A tryptophan at the end of a helix is the most distinctive residue of this site on ORF5, a protein from Enterobacterales. The site is largely helical and mixes hydrophobic with polar side chains. A 92-residue helical minibinder was mutated against it, each candidate being made from the best design so far, the parent sequence. All structures and changes in binding described here were predicted, not measured.

Target sequence: MACIDPTQLNKLRNLLDELSDTQATNAIYFSWGNTHQQIADMRNVTPVSVRKSLEEARKKMGLNSLDSLRSVVTTRVQVHIWLACSQLSMSCLQNQ

Starting binder: SLAYLVQAYRQILESIEEIIDEAGAQAGDDGGDDDLRDIRRNIKREIEDAQELVEEIDFEDPSENYAKVLTAILDILEEAVEYLEKLAAANN

The predicted pose of the binder on its target:
């Protein structure tokens, strides 16, 4: 089972604010390369439920495929991390 | 793809390390404060551990390794921010 801290998972869900908490969680796990079955096992739900959730997430985000959903989620997380690094760098420059 | 993500995480960790090293050096070995030097040293150890996790993403459970790496990066970022804040306070 993925062991991300609940606080950090909530921060990641906030990057996908057009989605419900359930949809965002499934989309994040999906972006890590998990199959629908693996997500279902991790969350103790059915794979059909996961597939429906991911399709609704895709529709809410206006995307034409689940591969696009995976890419958008990954990109938002990467951009968030890079912005945090930029803020850290800006803090360092203030000490000059 | 997996290779792209691994490279991105590697670059992020290297960037954080460079930032805290530069900050410590500009403050004159963390302002001469042994506690601040210990904090920076601990962050660097966490960065090295996270870099090892990044290189292992493919081996056992890729999903769990992604979760561990992402958690480590987010924790390191928070600690680095706190370190820089403490360093700035000590220099004023």
């Amino acid at each position: 089972m993925a062991c991300i801290d609940p606080t950090q998972l909530n921060k990641l869900r906030n990057l996908l604010d057009e989605l419900s908490d359930t949809q965002a969680t499934n989309a994040i796990y999906f972006s890590w390369g998990n199959t629908h079955q693996q997500i279902a096992d991790m969350r103790n739900v059915t794979p059909v439920s996961v597939r429906k959730s991911l399709e609704e997430a895709r529709k809410k985000m206006g995307l034409n495929s689940l591969d696009s959903l995976r890419s958008v989620v990954t990109t938002r997380v990467q951009v968030h991390i890079w912005l945090a690094c930029s803020q850290l760098s800006m803090s360092c420059l203030q000490n000059q | 793809s997996l290779a792209y993500l691994v490279q991105a995480y590697r670059q992020i960790l290297e960037s954080i390390e460079e930032i805290i090293d530069e900050a410590g050096a500009q403050a004159g070995d963390d302002g001469g404060d042994d506690d601040l030097r210990d904090i920076r040293r601990n962050i660097k150890r966490e960065i090295e551990d996270a870099q090892e996790l990044v290189e292992e993403i493919d081996f056992e459970d890729p999903s769990e390794n992604y979760a561990k790496v992402l958690t480590a990066i987010l924790d390191i970022l928070e600690e680095a921010v706190e370190y820089l804040e403490k360093l700035a306070a000590a220099n004023n």

## Candidate 1: L74D

Binder L74, in helix 3, lay against target Q8. The predicted effect of L74D was a large loss of binding. No reliable complex emerged, probably because a short, charged side chain was costly to bury in place of leucine.

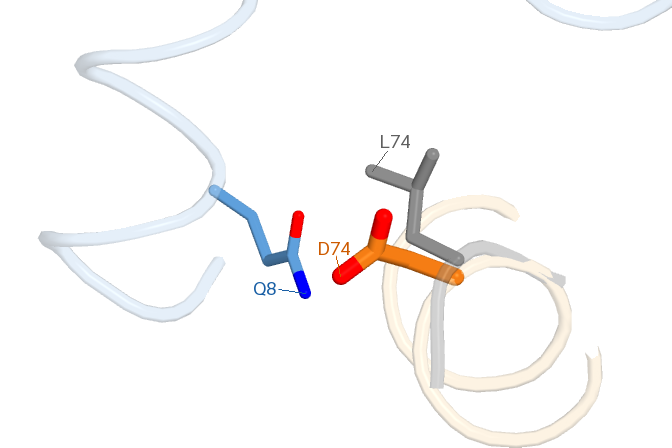
L74D near target Q8, overlaid on the earlier pose, with the old side chain gray, the new one orange and target residues blue. In every panel, a dashed line is a polar contact in that particular model; the text goes by what most predictions agree on, which may be fewer bonds.

## Candidate 2: A8T, E14Q, A67L

In helix 1, A8 grazed target Q78 and E14 had no steady partner; in helix 3, A67 met target A2 and W32. Taken as a whole, this variant was expected to bind far less tightly than the parent sequence. Its placement was uncertain. Leucine may have crowded the tryptophan, although that mutation was not isolated.

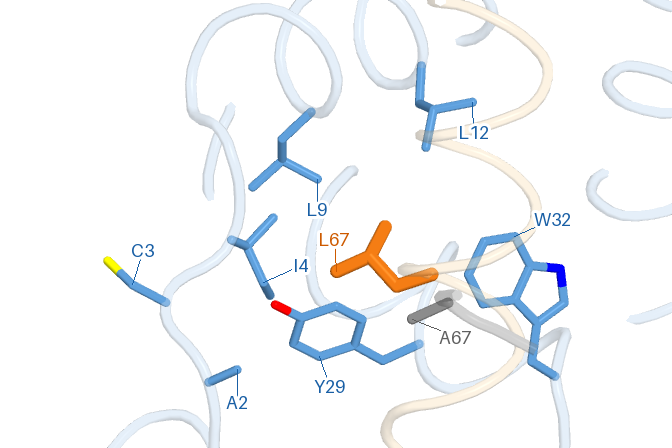
A67L among target A2, I4, Y29 and W32.

## Candidate 3: Q26D, S63G, L74N

Binder Q26 touched target Q96, S63 hydrogen-bonded to target N34, and L74 met target Q8. The mutant was predicted to grip the target far less tightly, with no dependable binding arrangement. Asparagine is uncharged, so polarity alone may have been unwelcome at position 74, though the other mutations could have contributed.

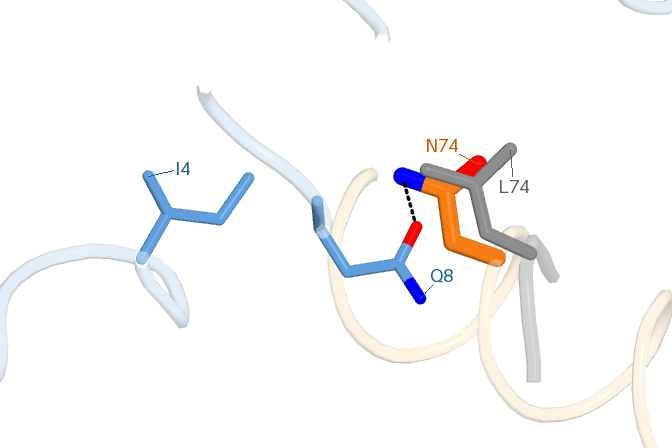
L74N beside target I4 and Q8.

## Candidate 4: I19L, E64Q, L70P

Binder I19 contacted target L88, S89 and C92, E64 brushed target M1, and L70 nestled among target I4, L12, W32 and V77. Judged against the parent sequence, these mutations greatly diminished predicted binding. The complex could not be modelled confidently; a proline within helix 3 plausibly disrupted its backbone hydrogen bonds.

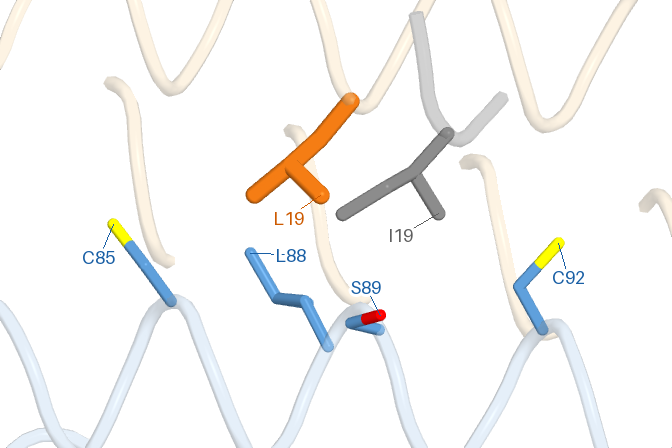
I19L near target C85, L88, S89 and C92.

## Candidate 5: I12A, I16A, Y66F

Binder I12, I16 and Y66 rested on target I81, L88 and W32, respectively. The combination was predicted to reduce affinity sharply, and gave no trustworthy pose. Shortening both isoleucines probably removed hydrophobic support from helix 1, although the lost tyrosine hydroxyl may also have mattered.

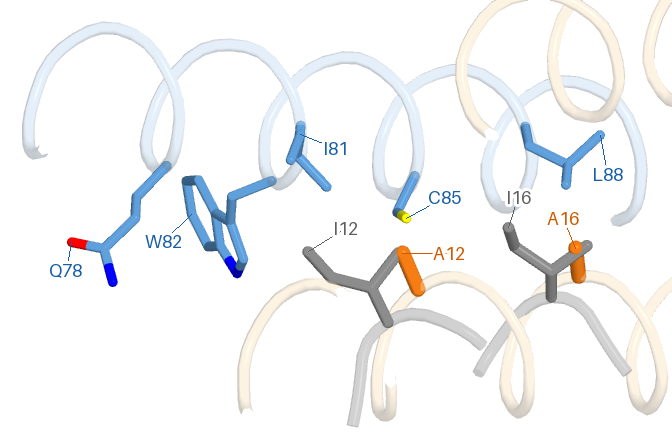
I12A and I16A facing target I81, W82, C85 and L88.

## Candidate 6: A80S, V81Q, A88H

Along helix 3, A80 and V81 touched target L88, while A88 scarcely reached target N95. These mutations helped predicted binding greatly, and the candidate became the parent sequence. Binder S80 and Q81 stayed against the leucine, and H88 lay against and hydrogen-bonded to N95, though L84 lost target S91. A longer polar side chain reaching that amide may explain part of the gain.

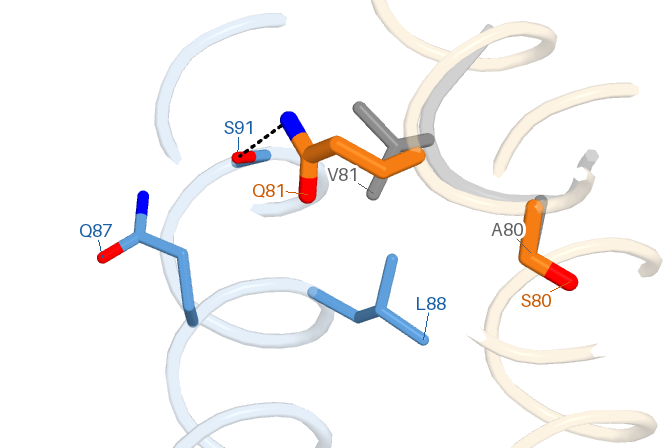
V81Q and A80S near target Q87, L88 and S91.

## Candidate 7: H88R

Binder H88 hydrogen-bonded to target N95. The prediction for H88R was essentially no change in binding, so histidine was retained. Arginine still touched N95 but bonded to target Q94. Binder L84 gained target S91 and a backbone hydrogen bond to N95, while I12 lost target W82, an apparently even exchange.

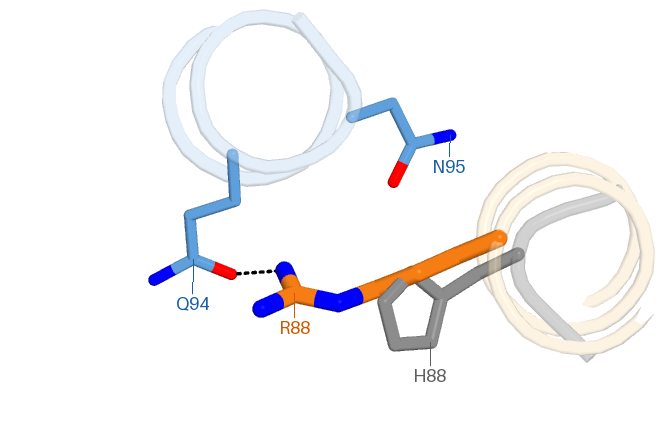
H88R beside target Q94 and N95.

## Candidate 8: S63P, E64I, L74I

Binder S63 met target W32, G33 and N34, E64 skimmed target M1 and A2, and L74 contacted target Q8 and L12. This variant was expected to bind far less tightly than the parent sequence. P63 now met target M42, I64 met A2 and I4, and I74 met K11. Binder D75 gained a salt bridge to K11, but E78 lost its hydrogen bond to Q8. Helix 3 seemed to have shifted unfavorably.

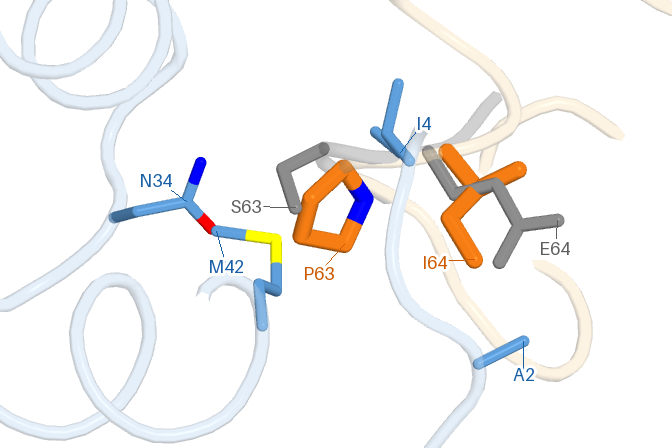
S63P and E64I near target A2, I4, N34 and M42, with the old binder overlaid on the new pose.

## Candidate 9: S63L, L70V, L74K

Binder S63 hydrogen-bonded to target N34, L70 touched target W32 and V77, and L74 adjoined target Q8 and L12. The mutant's modelled grip was far weaker, and its position was unresolved. Lysine at 74 was a plausible cause, bringing charge near hydrophobic L12 and positive K11 of the target.

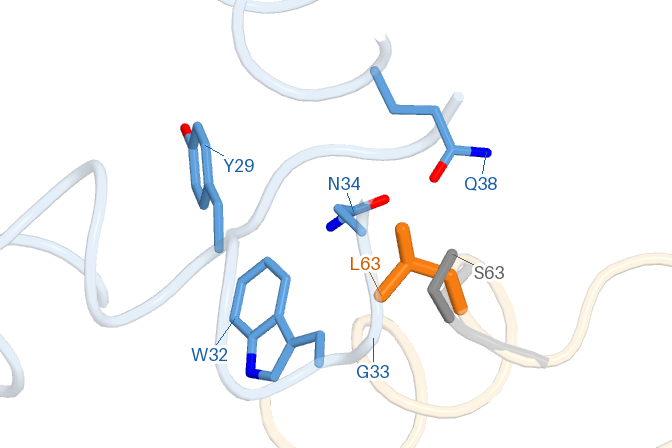
S63L near target W32, G33 and N34, overlaid on the earlier pose.

## Candidate 10: L84F

Binder L84 leaned on target L88. Judged against the parent sequence, L84F conferred little change in predicted binding and was not kept. The ring also reached target S91 and C92, while binder I19 lost C92 and E22 gained it. There was apparently room for bulk, but little reward.

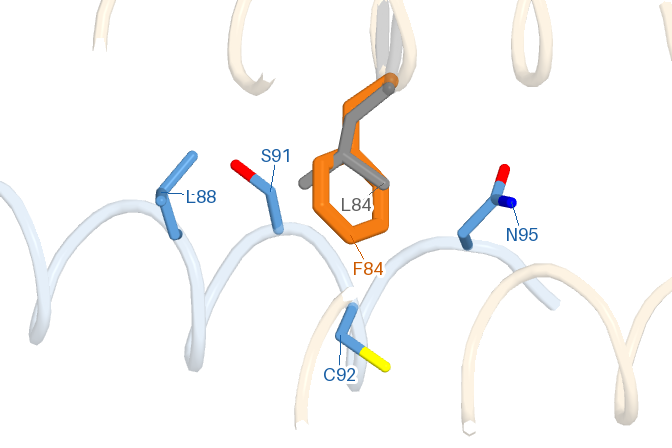
L84F among target L88, S91, C92 and N95.

## Candidate 11: I12V, L74F, L84Y

Binder I12 contacted target I81 and W82, L74 target Q8 and L12, and L84 target L88. Together the mutations were predicted to reduce affinity. V12 kept its partners, F74 extended to target H80 and I81, and Y84 hydrogen-bonded to target N95 and the S91 backbone. However, binder I16 lost target L88 and E78 lost its bond to Q8, suggesting that the rings displaced useful interactions.

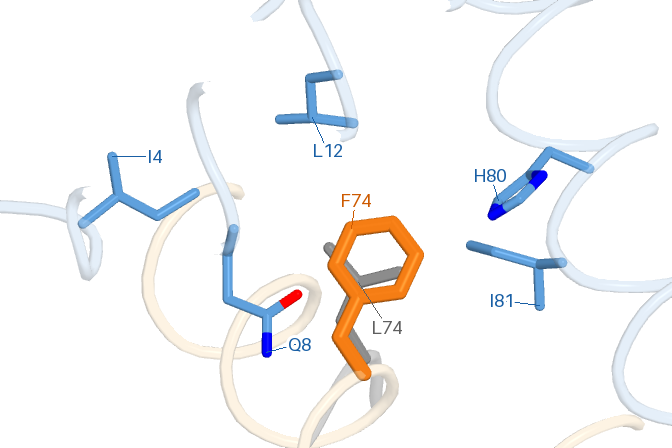
L74F among target Q8, L12, H80 and I81.

## Candidate 12: L70I, L77I, Q81V

Binder L70 touched target W32 and V77, L77 spanned target A84, C85 and L88, and Q81 also met L88. This combination hindered predicted binding severely. I70 exchanged target V77 for L12, I77 retained only target A84, and V81 stayed on L88. Isoleucine's branching near the backbone may have limited its reach at 77, and losing glutamine may have undone some of the earlier gain.

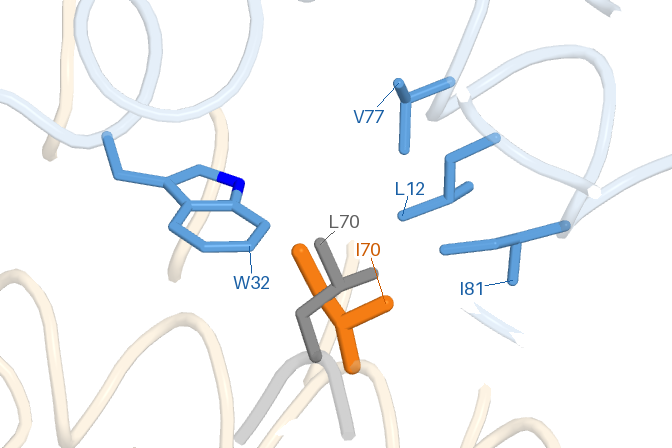
L70I near target L12, W32, V77 and I81.

## Candidate 13: L77G

Binder L77 covered target A84, C85 and L88. The predicted result of L77G was a large loss of binding. No credible complex remained, probably because glycine both emptied a hydrophobic contact and loosened the helix.

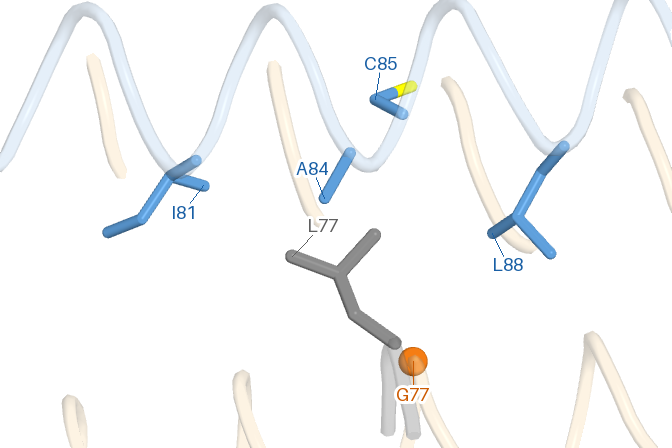
L77G opposite target I81, A84, C85 and L88.

## Candidate 14: E64D, K68F, L70A

Binder E64 grazed target M1 and A2, K68 touched A2, and L70 met target W32 and V77. This variant was expected to bind far less tightly than the parent sequence. D64 remained marginal, F68 met target Q8, and A70 touched only target L12. Binder L74 and E78 both lost interactions with Q8, suggesting that the ring intruded there while alanine left W32 less covered.

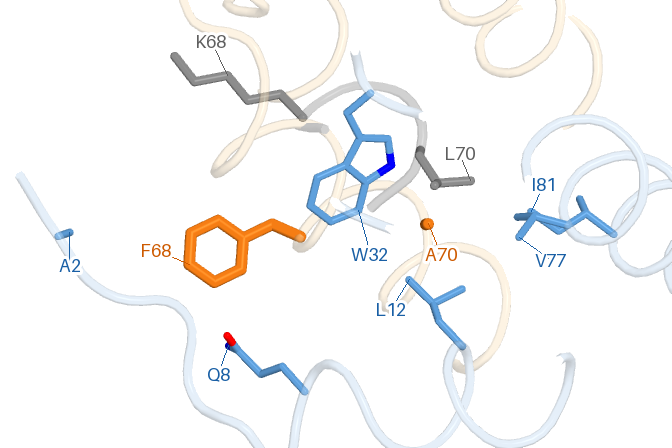
L70A and K68F near target A2, Q8, L12 and W32.

## Candidate 15: L70T, T71I, L84V

Binder L70 contacted target W32 and V77, T71 barely reached target I4 and D5, and L84 touched target L88. The mutant was predicted to grip more tightly and became the parent sequence. T70 touched its partners only lightly, but I71 settled against target I4 and Q8. V84 added target S91 and C92, with a backbone hydrogen bond to N95. These contacts may have outweighed the smaller residue at 70, although no mutation was isolated.

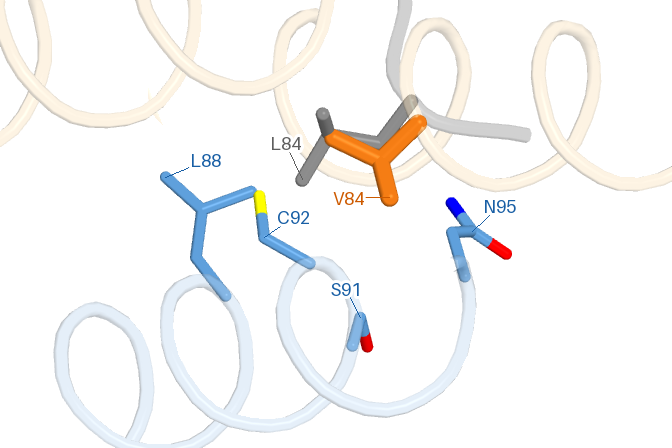
L84V among target L88, S91, C92 and N95.

## Candidate 16: L5E, Q26K, L77Y

Binder L5 touched target Q78, Q26 hydrogen-bonded to target Q96, and L77 now covered target I81, A84 and C85. Judged against the parent sequence, these mutations diminished predicted binding. E5 met target T74 and formed a backbone hydrogen bond with Q78, K26 only brushed target L93, and Y77 kept only A84. Binder Y9 and Q81 lost hydrogen bonds to target Q78 and S91. Tyrosine may have fitted the leucine's space poorly.

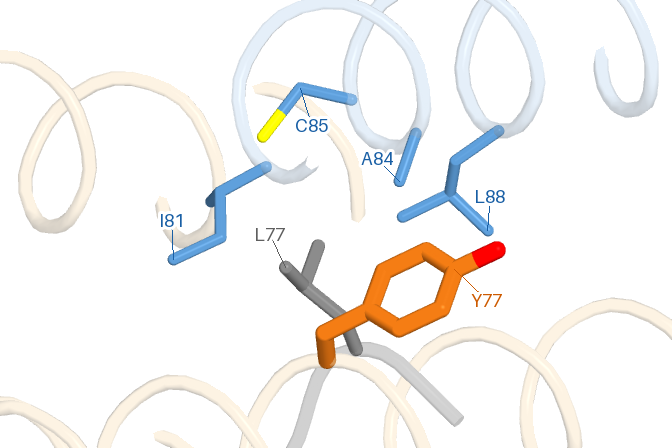
L77Y opposite target I81, A84, C85 and L88.

## Candidate 17: S63P

Binder S63, at the start of helix 3, lay against the target loop residues G33 and N34. S63P was predicted to enhance affinity and was kept. Proline held the same partners, while binder I12 gained target C85 and Y9 lost target Q78 and I81. These contacts did not clearly explain the gain; proline may have stiffened the start of the helix. The loss in candidate 8 therefore probably reflected its other mutations or its different parent sequence.

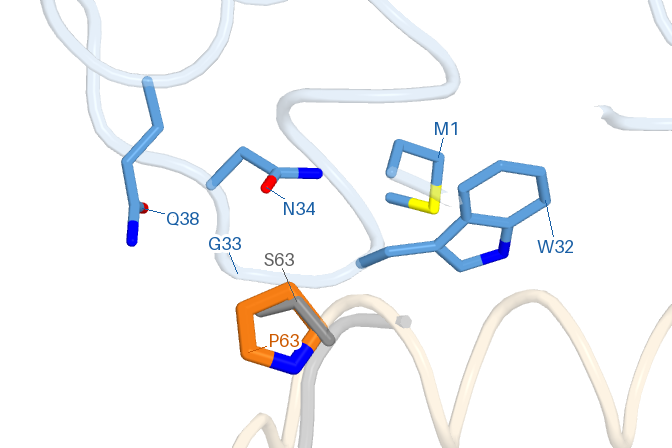
S63P near target W32, G33 and N34.

## The resulting design

Candidate 17 was the best overall, with a confidently modelled interface and far better predicted binding than the start. It carried S63P, L70T, T71I, A80S, V81Q, L84V and A88H.

Final binder: SLAYLVQAYRQILESIEEIIDEAGAQAGDDGGDDDLRDIRRNIKREIEDAQELVEEIDFEDPPENYAKVTIAILDILEESQEYVEKLHAANN

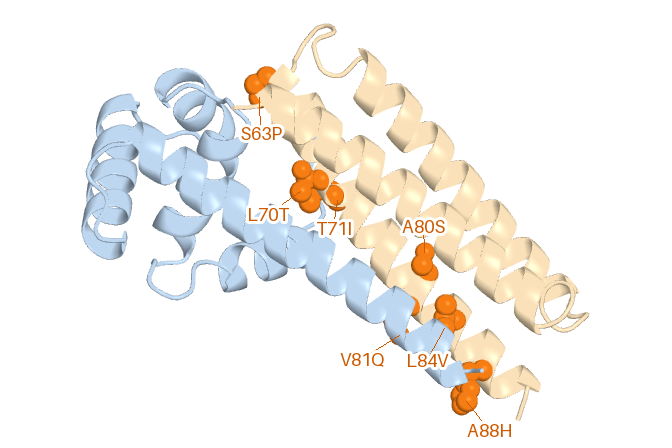
The final complex, with the target pale blue, the binder pale orange and side chains differing from the start as orange spheres.

The predictions favored a hydrophobic core along helix 3, most clearly leucine at binder 74, against target Q8 and L12, and at 77, against target I81, A84 and C85. Every candidate replacing either fared worse. Binder I12 and I19 supported this core from helix 1, Y66 and A67 lay against target W32, and E78 engaged target Q8 and K11.

The favored additions were proline at 63 and two sets tested only as groups: T70, I71 and V84, and the polar S80, Q81 and H88 facing target L88, S91 and N95. Arginine served about equally at 88. The predictions argued against negative charge at 74 and glycine at 77 and, less directly, against other polar residues at 74, aromatic rings at either position, proline within helix 3, and alanine in place of the isoleucines at 12 and 16.